# Mutating a minibinder against a DsrE family protein

The target is a DsrE family protein from Bacillales.

Target sequence: MKKVAIIIHASENEMGRALHGLLYAQELHDAKHDVKLYFDGMGTVWVKLFEDPSHMLNPLYKAVKATGVIAGICQSCASSFGVTEEVVSSGITPLAESEGHLSLEKLIAADYQIMIL

Starting binder sequence: YKQNFRNEYPDDEELFRDFERDFDRDVRRARREVRRENRGNPDPAEVQAAFERRVLKVYSRLLVKFMYRHMAQQ

Modelled complex:
Amino acid sequence: MKKVAIIIHASENEMGRALHGLLYAQELHDAKHDVKLYFDGMGTVWVKLFEDPSHMLNPLYKAVKATGVIAGICQSCASSFGVTEEVVSSGITPLAESEGHLSLEKLIAADYQIMIL
Amino acid sequence: YKQNFRNEYPDDEELFRDFERDFDRDVRRARREVRRENRGNPDPAEVQAAFERRVLKVYSRLLVKFMYRHMAQQ
């Protein structure tokens, strides 16, 4: 069993990277690894897009969300990109662990391998 | 599934036609495979859940194929 943190930074225009973040999270979860998926930076907009039932990636997103691997989203970044309401609606934990942002050090200290997409 | 894909590329009829053809074919194959793998399973909910998981895998694979095909043509 490995510990992997996947942090989606992909912009709106990088849908392939967002897609692979979901695919890798699902694959690693299915293989019984400890997987945590986060949204950070510009990647926070993907919560709004993924939660839209009409979006192309929504069915995969729902399956990944149902596994429980989605561990949080940077609160400061979500606010900056205007998706705070969508974060609340999604139920994803907003994280303000380090100056309003999610904490990378916390993950490193817990021995997570970091994958940034 | 199909509508989700079409929403992203509403103006590319050929892409959607190819996606739909592959999706329908691969879903039919998934149905046959799930039935074979669950021969003798008396629980229809388990069989349906196995089929739904397989259909999601079909969709995910075809997303990769057709999304990147579209990008390569731009």

All structures and binding effects here are computed, and experiments might show otherwise.

## 1. Glu8Asp and Met67Asp

In the presence of Glu8Asp and Met67Asp, predicted binding appears diminished. In the starting design, Glu8 in helix 1 and Met67 in helix 3 both rest against the target's Met15 and Met56, and Met67 also reaches its Leu19. The variant cannot be placed reliably, but short, charged aspartates probably cover these greasy side chains poorly. The starting design remains the incumbent, the best so far.

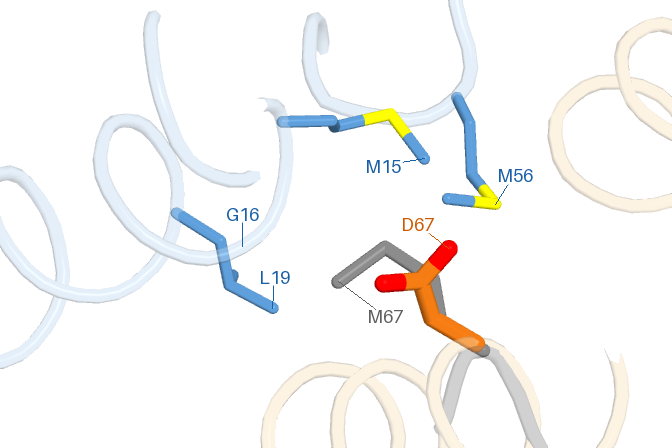
Met67Asp beside the target's Met15, Gly16, Leu19 and Met56, with the old side chain gray, the new one orange and target residues blue. The close-ups each come from a single predicted structure, whose polar contacts are dashed; the text counts only contacts that most of the models share.

## 2. Tyr59Glu and Leu63Val

Bearing Tyr59Glu and Leu63Val, the binder is predicted to bind far less strongly. In the incumbent's helix 3, Tyr59 hydrogen-bonds to the backbone of the target's Met56 and lies against its Pro59, while Leu63 touches Met56. No dependable pose emerges. Losing the ring and shortening the leucine could each strip away nonpolar contact, and neither mutation is kept.

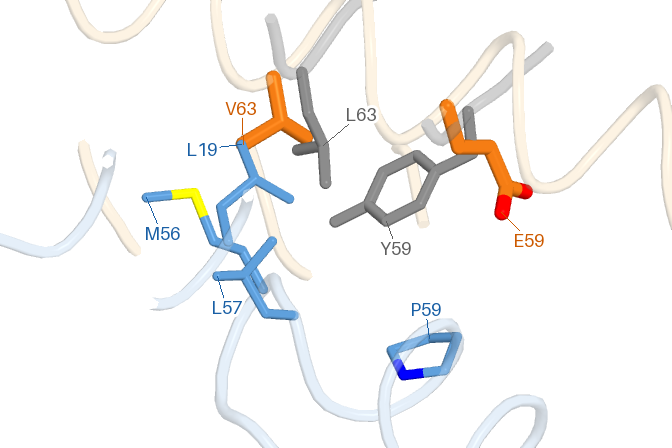
Leu63Val and Tyr59Glu with the target's Leu19, Met56, Leu57 and Pro59.

## 3. Leu63Ile

Where Leu63Ile is made, predicted affinity climbs. Isoleucine meets the target's Met56 just as leucine does, and the binder's neighboring Val64 gains contact with the target's Leu19. The two isomers differ in where they branch, so the benefit plausibly comes from a shape that seats helix 3 better. This variant becomes the incumbent.

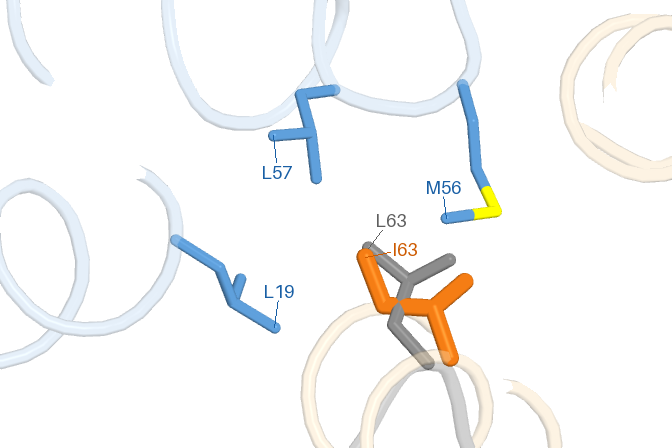
Leu63Ile near the target's Leu19, Met56 and Leu57.

## 4. Arg29Glu and Gly40Arg

With Arg29Glu and Gly40Arg, modelled binding appears essentially unaffected. Position 29 in helix 2 and position 40 in a loop make no lasting contact with the target before or after, which may be why even a charge reversal passes unnoticed. The incumbent stays.

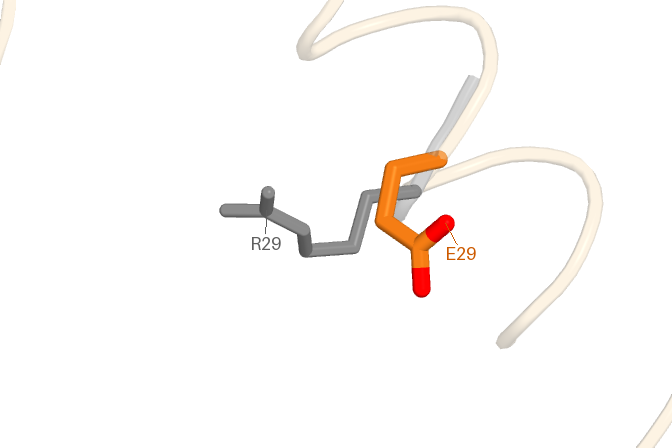
Arg29Glu, with no target residue close enough to draw.

## 5. Glu8Asn, Tyr59Trp and Met67Gly

Carrying Glu8Asn, Tyr59Trp and Met67Gly, the binder is expected to bind much more weakly, and its position becomes uncertain. Glycine removes a side chain that spans the target's Met15, Gly16, Leu19 and Met56, and it tends to loosen helices. Asparagine has less reach than glutamate, and tryptophan lacks tyrosine's hydroxyl. Any of these could contribute, and all are discarded.

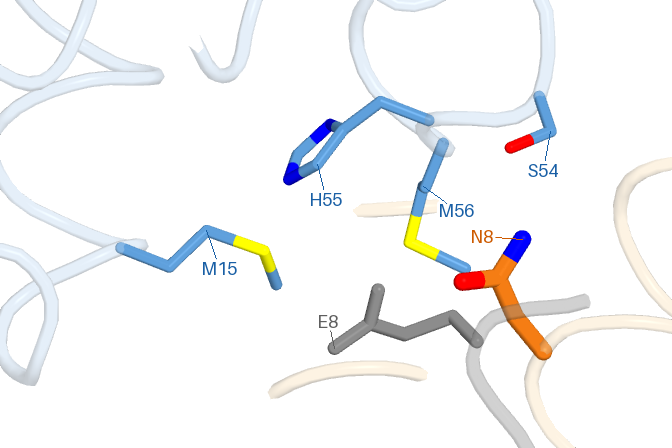
Glu8Asn alongside the target's Met15, Ser54, His55 and Met56.

## 6. Ile63Leu and Val64Ile

Where Ile63Leu and Val64Ile are made, computed affinity slips. The restored leucine still touches the target's Met56, while position 64 trades the target's Leu19 for Leu23. The loss agrees with the preference for isoleucine at 63 seen in variant 3, though the shifted contact at 64 may also matter. The incumbent keeps Ile63 and Val64.

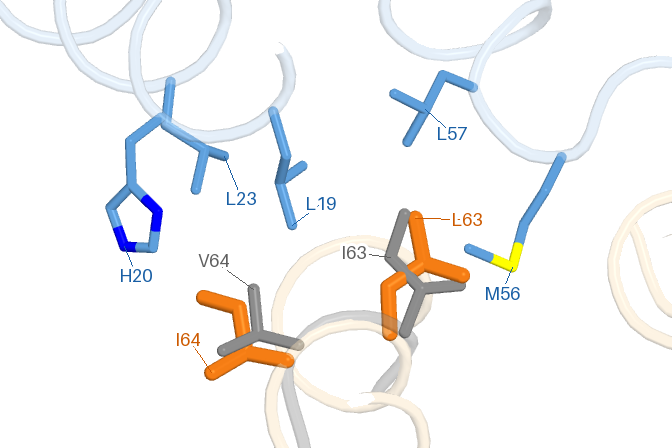
Ile63Leu and Val64Ile amid the target's Leu19, His20, Leu23, Met56 and Leu57.

## 7. Asn7Leu, Glu8Gln and Ile63Ala

In the presence of Asn7Leu, Glu8Gln and Ile63Ala, predicted binding appears diminished. Leucine cannot reproduce Asn7's hydrogen bond to the backbone of the target's Ser54, although the binder's Asn4 picks one up there. Ala63 only grazes the target's Met56, and the binder's Tyr9 loses contact with it. Gln8 preserves glutamate's contacts, making the other two mutations likelier causes. The variant is set aside.

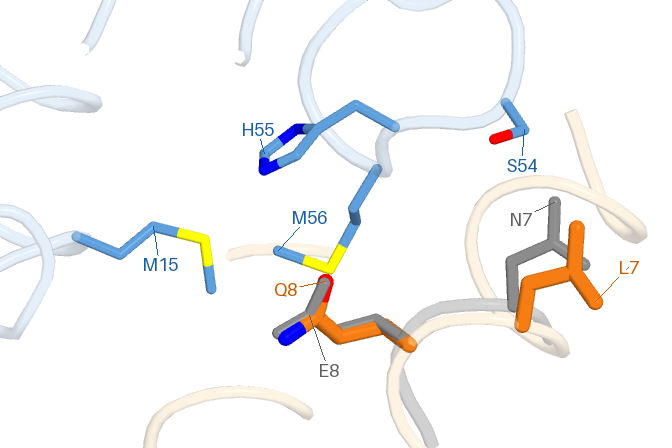
Glu8Gln and Asn7Leu beside the target's Met15, Ser54, His55 and Met56.

## 8. Ile63Gln, Met67Leu and Tyr68Leu

Bearing Ile63Gln, Met67Leu and Tyr68Leu, the binder is predicted to bind far less strongly, with no reliable pose. Glutamine brings a polar group to the position that meets the target's Met56, and branched leucine may not follow the surface as flexible Met67 does. The ring of Tyr68, which lies against the target's His20, goes too. These effects cannot be separated, and the incumbent stands.

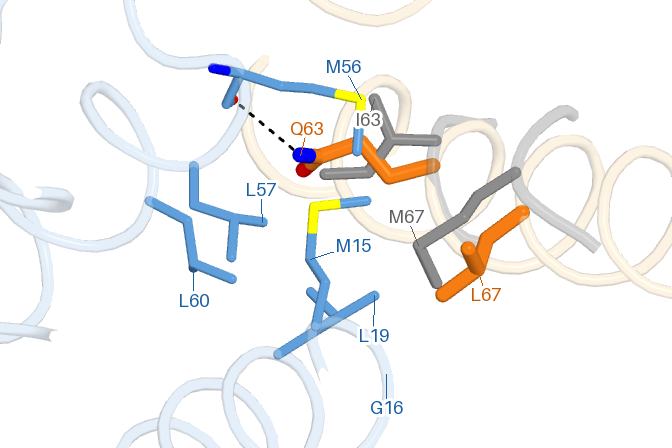
Ile63Gln and Met67Leu with the target's Met15, Gly16, Leu19, Met56, Leu57 and Leu60.

## 9. Asn4Trp

Where Asn4Trp is made, predicted affinity drops sharply. Asn4, in helix 1, hydrogen-bonds to the target's backbone at Pro53 and His55 and touches its Pro59. Tryptophan keeps the Pro53 bond and leans on Ser54 and Pro59, but forfeits the His55 bond. The binder's Asn7 also loses its bond to the target's Ser54, and Met67 its contact with the target's Leu19.

A small amide seems to fit this loop's exposed backbone, whereas a bulky ring disturbs contacts well beyond its own. Asn4 is retained.

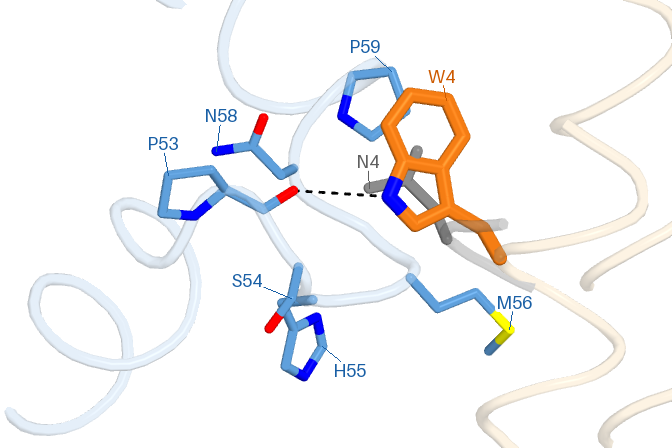
Asn4Trp against the target's Pro53, Ser54, His55, Met56, Asn58 and Pro59.

## 10. Phe5Thr and Tyr68Ser

With Phe5Thr and Tyr68Ser, modelled binding appears greatly diminished. Two aromatic residues become small and polar: Phe5, which presses on the target's Met56 from helix 1, and Tyr68, beside the target's His20. Without a trustworthy pose the cause is uncertain, though uncovering Met56 is a reasonable suspect. Neither mutation is kept.

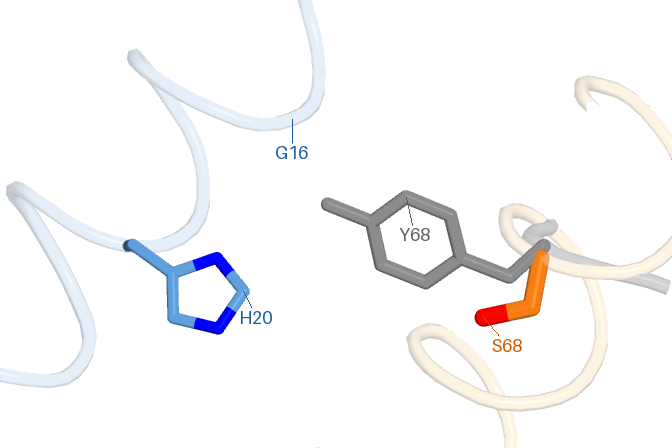
Tyr68Ser near the target's Gly16 and His20, with the variant laid onto the earlier design's pose.

## 11. Glu8Gln, Ser60Thr and Val64Gln

Carrying Glu8Gln, Ser60Thr and Val64Gln, the binder is expected to bind more strongly. Ser60, in helix 3, only brushes the target's Leu23 and Leu60, whereas threonine, with its extra methyl group, settles against Leu60. Gln8 keeps contact with the target's Met15 and Met56 while shedding a charge, and Gln64 still meets its Leu19.

Glutamine can lay its methylene groups on a nonpolar surface and leave its amide toward water, which may suit both positions. No mutation can be credited alone, and all three enter the new incumbent.

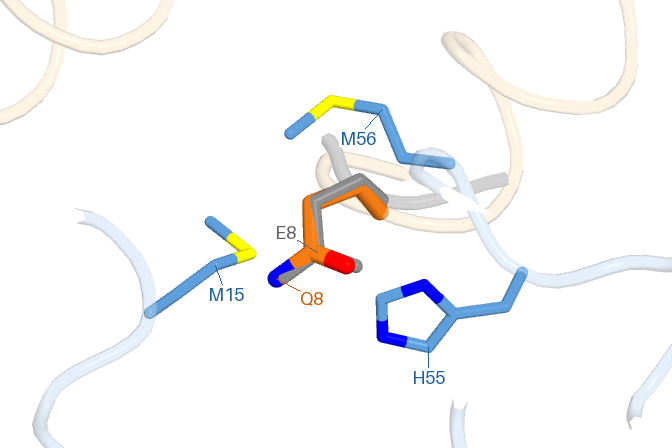
Glu8Gln next to the target's Met15, His55 and Met56.

## 12. Gln48Glu and Arg53Lys

Where Gln48Glu and Arg53Lys are made, predicted affinity is roughly preserved. Both positions belong to helix 3, but neither the old nor the new side chains engage the target steadily. The incumbent is unchanged.

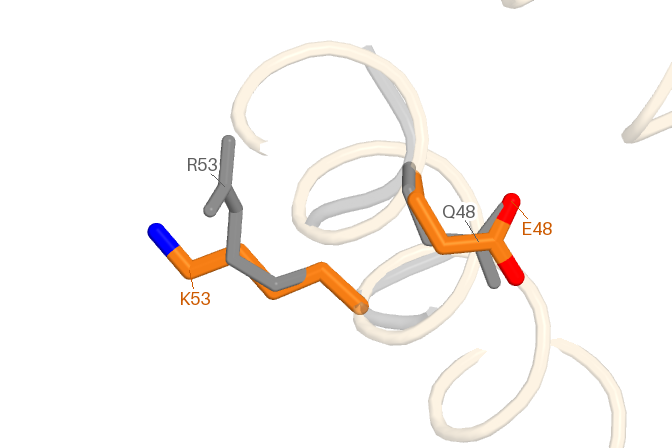
Gln48Glu and Arg53Lys, with no target residue within drawing range.

## 13. Tyr68Asp and His70Trp

In the presence of Tyr68Asp and His70Trp, predicted binding appears enhanced. By now Tyr68 only skims the target's His20, and neither Asp68 nor either residue at 70 holds a steady contact. The contacts therefore do not explain the gain. It does suggest that the ring at 68 is dispensable, making the accompanying mutations likelier culprits in variants 8 and 10. This variant becomes the incumbent.

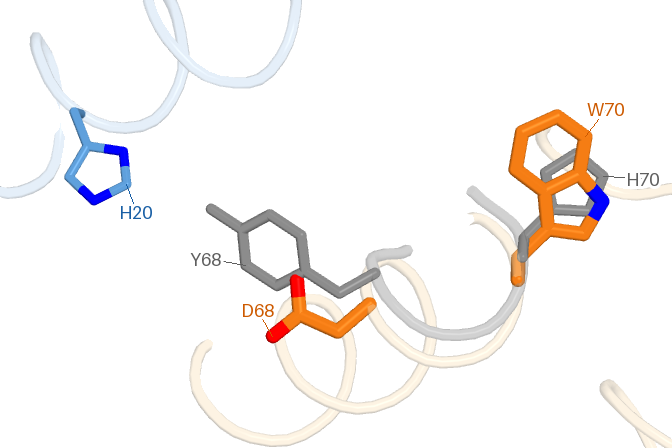
Tyr68Asp and His70Trp, with the target's His20.

## 14. Glu13Asp

Bearing Glu13Asp, the binder is predicted to bind with about the same strength. The mutation shortens an acidic side chain in helix 2, where neither version has a stable contact with the target. It is not carried forward.

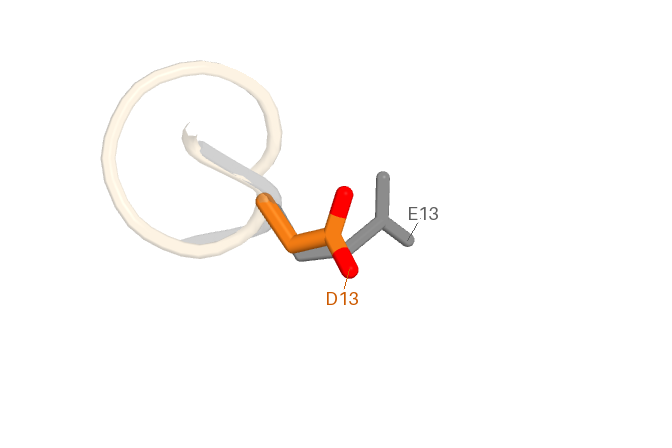
Glu13Asp, with no target residue near enough to show.

## 15. Phe5Leu, Leu56Lys and Ile63Pro

Where Phe5Leu, Leu56Lys and Ile63Pro are made, computed affinity falls steeply, and no credible pose remains. In the incumbent, Phe5 and Ile63 both touch the target's Met56, while the binder's Leu56 rests on the target's Pro59. The variant shrinks one nonpolar contact, puts a charge at another and introduces a proline likely to distort helix 3. All three mutations are dropped.

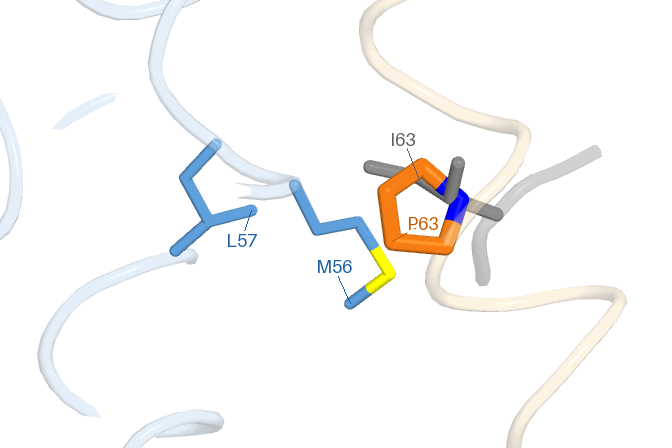
Ile63Pro near the target's Met56 and Leu57, with the variant superimposed on the earlier design's pose.

## 16. Gln8Glu, Arg35Glu and Gln64Val

With Gln8Glu, Arg35Glu and Gln64Val, modelled binding appears diminished. Glu8 keeps the same partners as glutamine, and the binder's Tyr9 regains contact with the target's Met56, but Val64 only grazes the target's Leu19 and Leu23. Position 35, in helix 2, has no steady contact either way.

Since Thr60 is still present, the result suggests that one or both glutamines contribute to the gain in variant 11, although an indirect effect of Arg35Glu cannot be excluded. The incumbent stays.

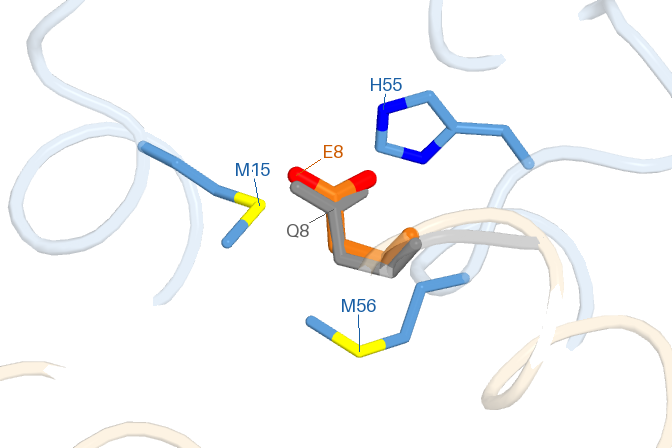
Gln8Glu beside the target's Met15, His55 and Met56.

## 17. Gln8Leu, Tyr59Trp and Ile63Val

Carrying Gln8Leu, Tyr59Trp and Ile63Val, the binder is expected to bind much more weakly and cannot be positioned with confidence. All three original residues contact the target's Met56. Their replacements are hydrophobic, so greasiness alone seems insufficient: valine is shorter than isoleucine, leucine lacks the amide, and tryptophan may be unable to reproduce tyrosine's bond to the backbone. None is adopted.

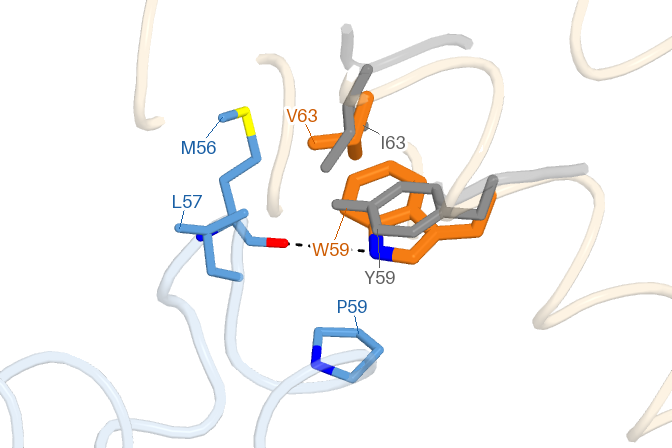
Tyr59Trp and Ile63Val with the target's Met56, Leu57 and Pro59.

## 18. Glu33Asp and Lys65Arg

Where Glu33Asp and Lys65Arg are made, predicted affinity holds about level. Each mutation conserves charge, and neither position holds on to the target, even though 65 directly follows the contacting Gln64 in helix 3. The incumbent is retained.

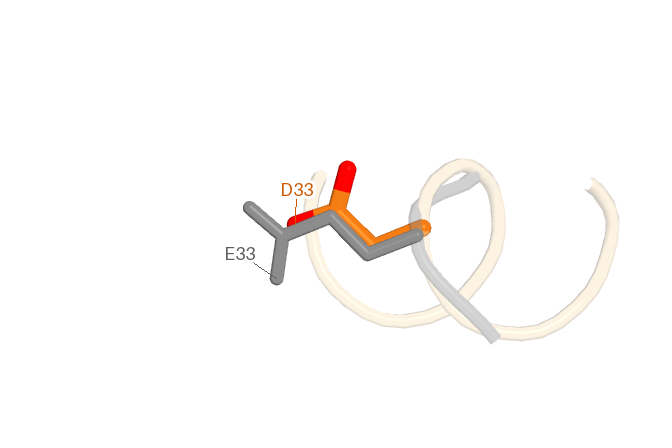
Glu33Asp, with no target residue close enough to appear.

## 19. Tyr1Phe, Tyr9Trp and Tyr59Val

In the presence of Tyr1Phe, Tyr9Trp and Tyr59Val, predicted binding appears greatly diminished, and the pose is unresolved. In the incumbent, Tyr1 lies against the target's Pro59, and Tyr9, in a loop, lightly touches its Met15 and Met56. The first two mutations keep an aromatic ring, while Val59 gives up both ring and hydroxyl. That makes it the leading suspect, though it is not isolated. The incumbent stands.

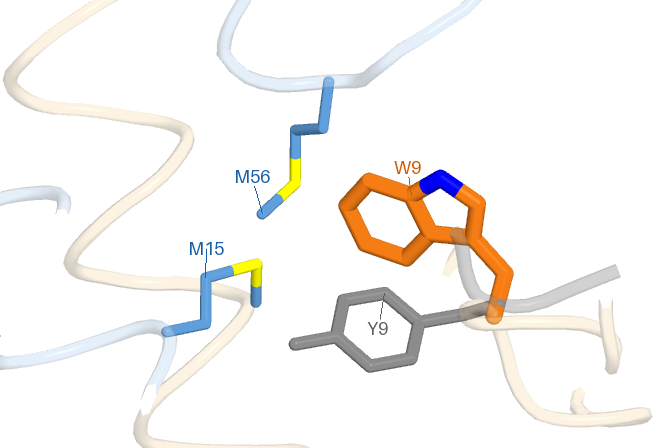
Tyr9Trp near the target's Met15 and Met56, with the variant laid onto the earlier design's pose.

## The resulting design

The best design is variant 13, which carries Glu8Gln, Ser60Thr, Leu63Ile, Val64Gln, Tyr68Asp and His70Trp. It is predicted to bind far better than the starting design, with a confidently modelled interface.

Final binder sequence: YKQNFRNQYPDDEELFRDFERDFDRDVRRARREVRRENRGNPDPAEVQAAFERRVLKVYTRLIQKFMDRWMAQQ

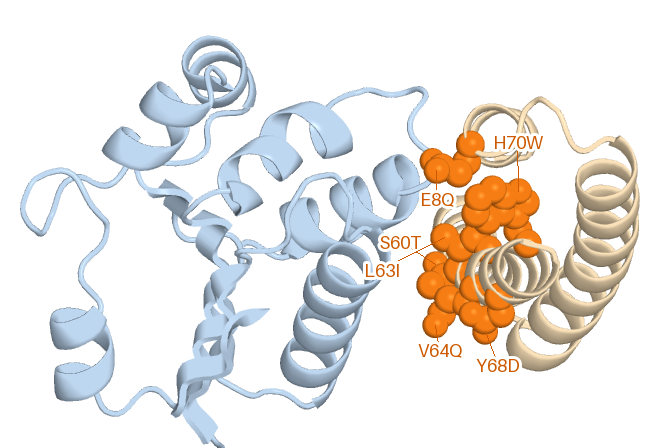
The whole final complex, with the target pale blue, the binder pale orange and side chains that differ from the start as orange spheres.

## What the predictions favor

The predictions favor a binder that surrounds the target's Met56, here with Phe5, Gln8, Ile63 and Met67. Isoleucine is preferred to leucine at 63, and Met67 extends the nonpolar cover to the target's Met15 and Leu19. Long, neutral glutamines appear to suit positions 8 and 64. Thr60 arrives with them, but its contact with the target's Leu60 is not an established part of the final interface.

The target's Pro53-to-Met56 loop calls for backbone hydrogen bonds, supplied by small amides at binder positions 4 and 7 and by Tyr59. That tyrosine also joins the binder's Tyr1, Asn4 and Leu56 around the target's Pro59. Every variant replacing it fares far worse, though always alongside other mutations.

The clearest thing to avoid is a bulky ring at position 4. Combined mutations also argue against shrinking Phe5, placing small or polar residues or proline at 63, and replacing Met67. Changes away from the interface mostly leave predicted binding unchanged, although Asp68 and Trp70 are favored as a pair for reasons the contacts do not reveal.